# Tuning a minibinder against a DUF2829 domain-containing protein

The starting design is a 63-residue minibinder that rests its first strand, a loop and its first helix against the target, a DUF2829 domain-containing protein from the Rhizobium/Agrobacterium group.

Target sequence: MAERQKTFGEALEALMGGQCVRRAGWNGKGMFVYRHVFAPAAVPGIVLDGSAVSFASTFVLFTAQKVHQPGWNASQPDMHATDWEILSAVDILASQV

Starting design: STYEMTVEVPEAIFEIAGTFMERLRDMLLEELGDPDAVSSLTIVKNPAEDGNDTTTISLRVVN

Structure prediction before any mutation:
């Protein structure tokens, strides 16, 4: 069910569209990246009048240790890779067995 | 078929992880397309003496 052999550009488009991606070559079992979009919210200490603040979206790496790491950045090898895969929800769950 | 995912996260990232797990549940149910599928998303708080509480989030879908 995974769409395989994708370029970084294709993986990035998928991430922006709310899909999850991984590289076939990643050594950690069950790893993938997803995008998190923050809802605007009041932030005490930044806005005193209760106005909602917008936040930039972030990419999140889900690690082999089942840690959600916000702030994932593609490395140069990631950007040049052609082994990207776009994952369905079934693909994600199958990888967690 | 049973689809399961369980994670334990610090409180600081619970909103990010919890939102993702809800999204994953919704995406999975859509992909399965089975009106008889049964899903659960279980949240258990794990208090810690040092104040670094964690939360366990468990997704289970059976069709």

All structures and binding effects described here are predicted by computer rather than measured in a laboratory.

On the binder's strand, Y3 meets target V90 and L93, while M5 and V7 share target F62. Along the binder's helix, I16 and F20 face a largely aromatic patch around target Y34, and L24, L28 and E31 gather around target A89.

Each trial mutates the template, meaning the best design so far. Mutations always refer to binder residues.

## Trial 1: M27F + E31F

What do two phenylalanines on the helix do?

Result: The predicted effect of M27F + E31F is strongly negative. M27 only grazes the target, but E31 packs against target S88 and A89 and hydrogen-bonds to the backbone of target A89 and V90. The variant cannot be placed reliably. Phenylalanine's side chain cannot make such bonds, a plausible cause, although neither mutation is tested alone.

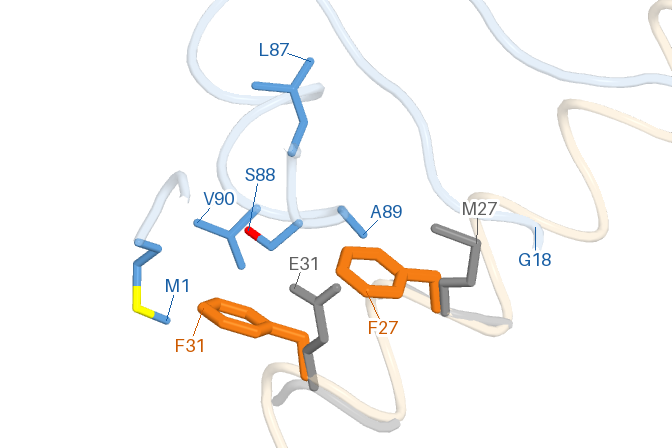
M27F + E31F overlaid on the template's pose near target G18, S88, A89 and V90, with old side chains gray, new ones orange and target residues blue. Dashes in these pictures mark polar contacts in a single prediction; the discussion ignores those that don't recur across predictions.

## Trial 2: Y3M + L32I

How does the design respond to methionine on the strand and isoleucine on the helix?

Result: With Y3M + L32I, the modelled interface deteriorates sharply. Y3 lies against target V90 and L93, whereas L32 just brushes V90. No dependable pose emerges afterward. Losing the broad ring may matter, as may putting a beta-branched residue in a helix.

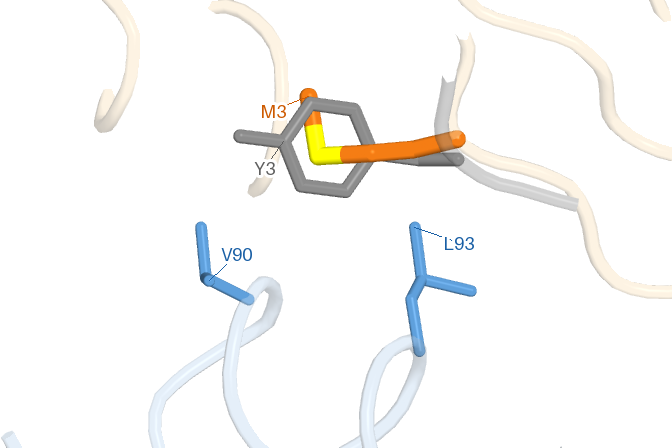
Y3M beside target V90 and L93.

## Trial 3: E4D + F20L

What follows from shrinking an acidic and an aromatic side chain?

Result: E4D + F20L has a large negative predicted effect. E4 hardly reaches the target, while F20 nestles against target C20, F32 and Y34. The variant's placement is uncertain. Lost aromatic packing is the likelier explanation, though E4D may contribute.

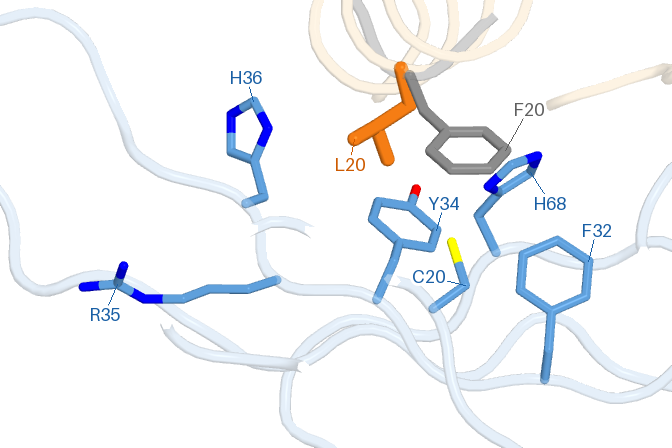
F20L overlaid on the template's pose, near target C20, F32 and Y34.

## Trial 4: T2I + V7F

What happens with larger hydrophobic residues on the strand?

Result: The modelled interface improves with T2I + V7F, and this variant becomes the template. Position 2 makes no lasting contact before or after. V7 touches target F62, and F7 reaches target H68 as well. The ring may bridge the two, but this trial cannot divide the credit between the mutations.

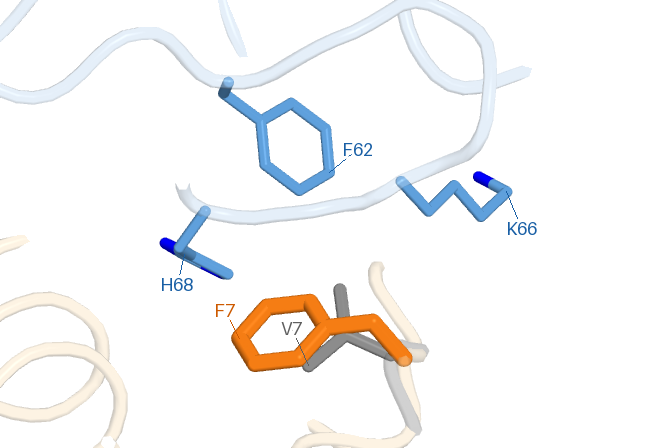
V7F beside target F62, K66 and H68.

## Trial 5: F20S + L32F

How does the helix fare when it loses one ring and gains another?

Result: For F20S + L32F, the predicted effect is strongly negative. The template has F20 on the target's aromatic patch and L32 at the fringe, while the variant has no convincing pose. Small, polar serine probably leaves the patch uncovered, though L32F could also be responsible.

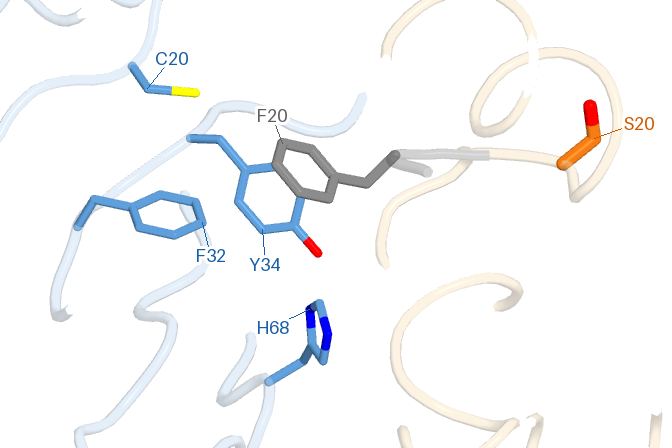
F20S superimposed on the template's pose, with target C20, F32, Y34 and H68.

## Trial 6: F7V + G18I

What if position 7 returns to valine while a helix glycine becomes isoleucine?

Result: F7V + G18I has a positive predicted effect, and both mutations enter the template. V7 keeps target F62 but gives up target H68, and binder position 18 has no persistent contact in either form. The contacts do not explain the gain. Replacing flexible glycine might steady the helix.

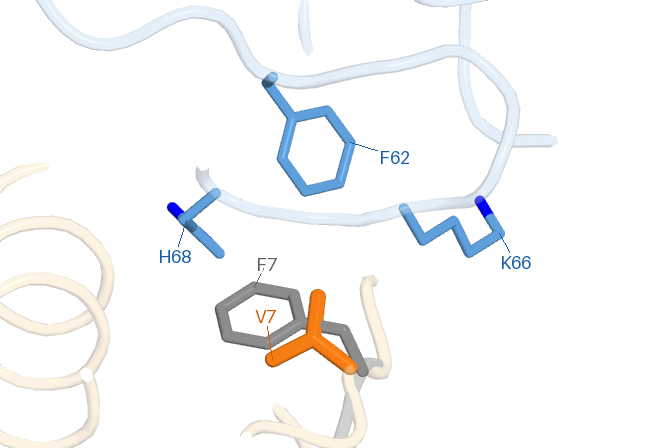
F7V beside target F62, K66 and H68.

## Trial 7: L24D

What does a negative charge do midway along the helix?

Result: The modelled interface deteriorates severely with L24D. Leucine fits against target A89, I92 and L93, and with aspartate the binder cannot be positioned confidently. These nonpolar neighbors probably offer a carboxylate nothing in return for shedding its water.

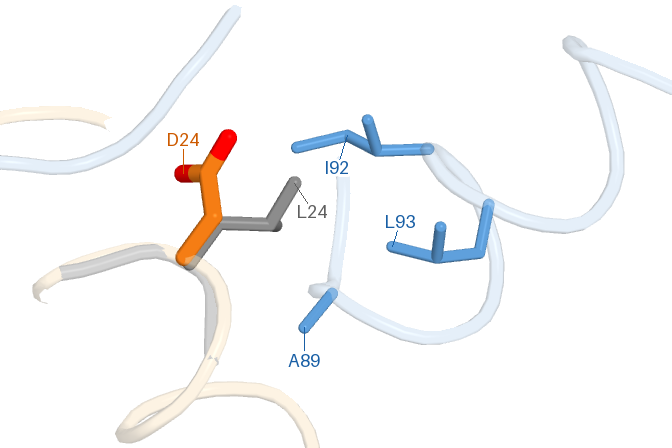
L24D overlaid on the template's pose, facing target A89, I92 and L93.

## Trial 8: F20Y + L24I

How do close chemical relatives behave at these helix positions?

Result: The predicted effect of F20Y + L24I is negative and large. In this template, F20 contacts target C20, F32, Y34 and H68, and L24 meets target A89, I92 and L93. The variant yields no trustworthy pose. An added hydroxyl, a shifted branch or both may disturb a close fit.

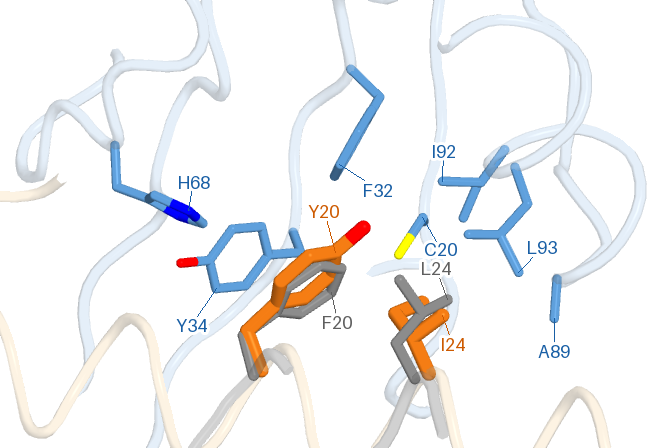
F20Y + L24I among target F32, Y34, I92 and L93.

## Trial 9: R23S

What comes of shortening the helix's arginine to serine?

Result: R23S is roughly neutral in the predictions, so the template keeps arginine. R23 hydrogen-bonds to the backbone of target G18 and R35, whereas S23 makes no consistent contact. Those bonds apparently add little, perhaps because water can satisfy the same groups.

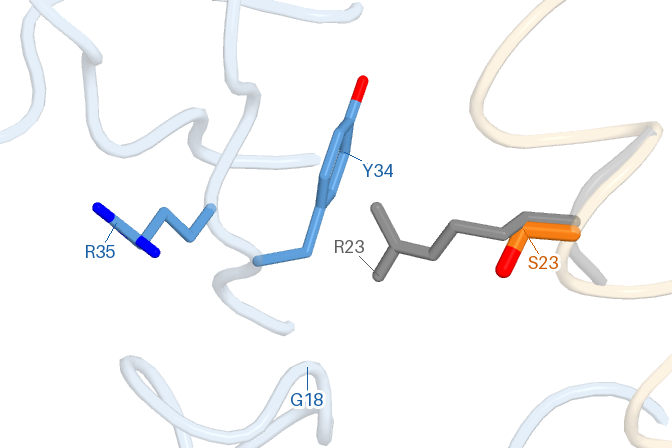
R23S near target G18, Y34 and R35.

## Trial 10: M5L + L28K

What is the effect of leucine on the strand with lysine on the helix?

Result: Under M5L + L28K, the modelled interface deteriorates greatly. M5 rests on target F32 and F62, and L28 on target A89, V90 and L93. No reliable arrangement is found for the variant. Charge on a nonpolar surface is one suspect, and branching at position 5 is another.

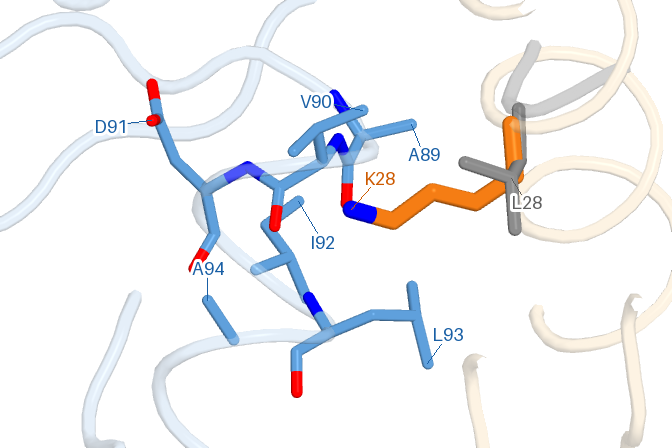
L28K superimposed on the template's pose, near target A89, V90 and L93.

## Trial 11: M5I

How does isoleucine compare with the strand's methionine?

Result: M5I has a negative predicted effect and is not kept. I5 retains target F62 and picks up target L93 and Q96, but loses target F32. Methionine's longer, unbranched chain may reach the aromatic pair better, so more contacts need not mean a better fit.

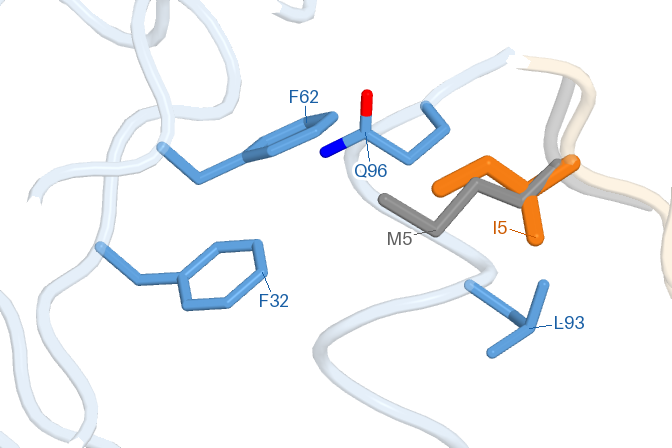
M5I among target F32, F62, L93 and Q96.

## Trial 12: L28H + L32F

What happens when rings replace two helix leucines?

Result: L28H + L32F makes the modelled interface deteriorate sharply. L28 covers target A89, V90 and L93, with L32 skimming V90, but the variant's position is unresolved. Polar histidine may suit this surface poorly, although its effect cannot be separated from that of L32F.

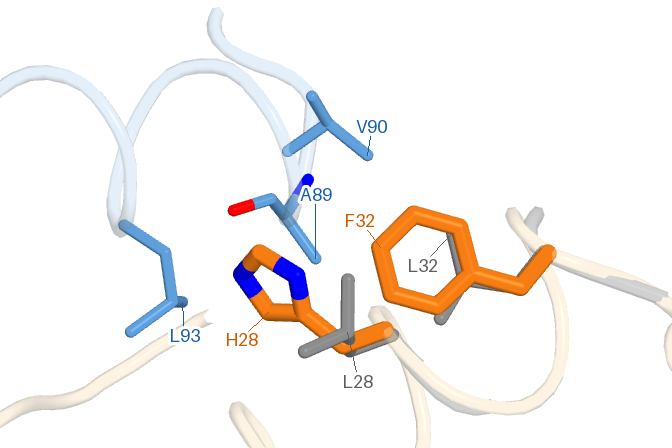
L28H + L32F overlaid on the template's pose, beside target A89, V90 and L93.

## Trial 13: R23Q + L28F

What about a nonpolar ring at position 28, paired with glutamine at 23?

Result: The predicted effect of R23Q + L28F is strongly negative. The template's R23 hydrogen bonds and L28 packing give way to an uncertain pose. Since serine is tolerated at 23, suspicion falls on L28F, whose ring may be too bulky for the target's helix. Neither mutation is isolated, however.

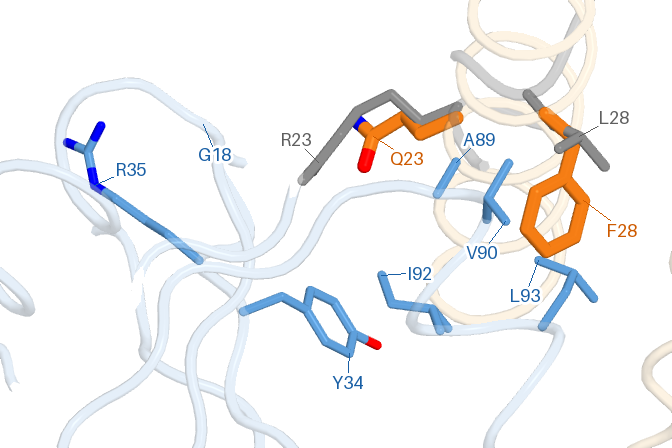
R23Q + L28F overlaid on the template's pose, with target G18, R35, A89, V90 and L93.

## Trial 14: V7F

What does phenylalanine at strand position 7 do now that the binder carries I18?

Result: With V7F, the modelled interface improves, giving a new template. F7 keeps valine's contact with target F62 and adds target H68, supporting the idea of a ring spanning both. This design differs from the trial 4 variant only by G18I, so that mutation also appears to help.

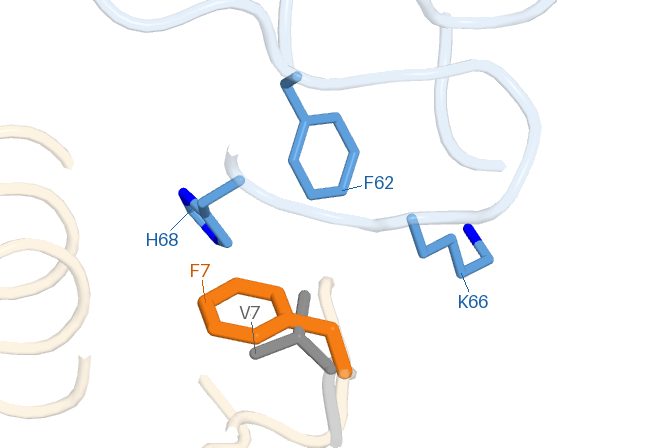
V7F with target F62, K66 and H68.

## Trial 15: E30A

What does trimming a helix glutamate to alanine change?

Result: E30A leaves the modelled interface about the same and is not adopted. Neither residue engages the target steadily, which probably explains the indifference.

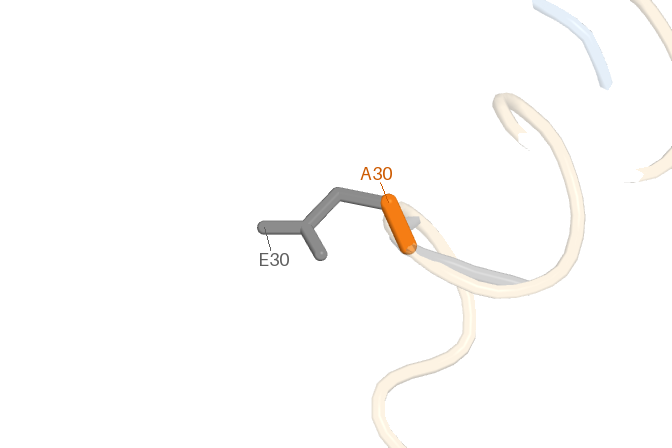
E30A, with no target residue near enough to draw.

## Trial 16: I13L + E31N

How do leucine in the loop and asparagine on the helix fare?

Result: I13L + E31N has a strongly negative predicted effect. I13 touches target H68 and P70, while L13 keeps only P70. N31 merely grazes target S88, A89 and V90, without glutamate's hydrogen bonds. Elsewhere, binder Y3 loses target V90, and binder R23 its bond to target G18. Shorter, uncharged asparagine may loosen an anchor, though I13L could share the blame.

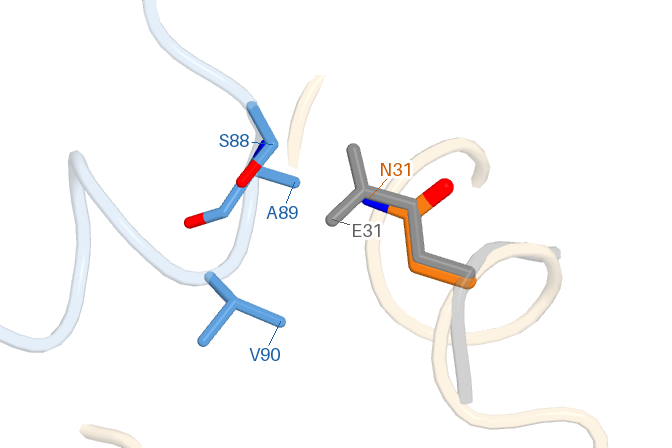
E31N beside target S88, A89 and V90.

## Final design: T2I + V7F + G18I

The best design comes from trial 14. Its interface is confidently modelled and greatly improved over the start, although the separate contribution of T2I is unknown.

Final sequence: SIYEMTFEVPEAIFEIAITFMERLRDMLLEELGDPDAVSSLTIVKNPAEDGNDTTTISLRVVN

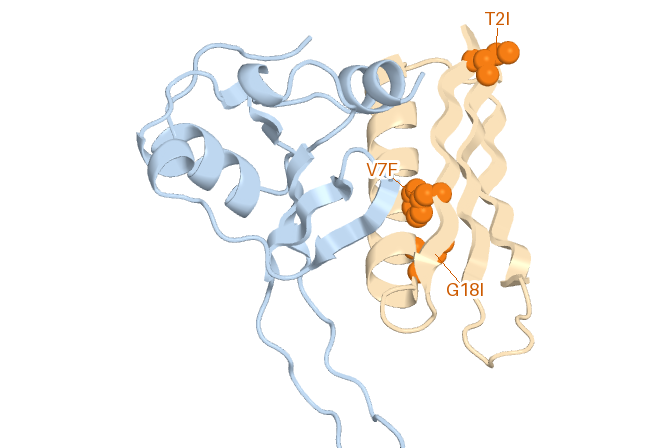
The final complex, with the target pale blue, the binder pale orange and the side chains of T2I + V7F + G18I as orange spheres.

## What this target wants

The predictions favor closely fitted hydrophobic side chains on two surfaces. On the target's aromatic face, they favor flexible binder M5 against target F32 and F62, a ring at binder position 7 across target F62 and H68, and probably binder F20 against target C20, F32 and Y34. On the target's helix from A89 to L93, they favor binder L24 and probably Y3 and L28, with binder E31 hydrogen-bonding to the backbone. The evidence for positions 3, 20, 28 and 31 comes only from paired mutations.

Isoleucine is preferred to glycine at binder position 18 despite making no steady contact, while positions 23 and 30 tolerate the smaller residues tried singly. The predictions argue against aspartate at 24 and isoleucine at 5 and, more tentatively, against charge or rings at 28 and even conservative replacements of F20.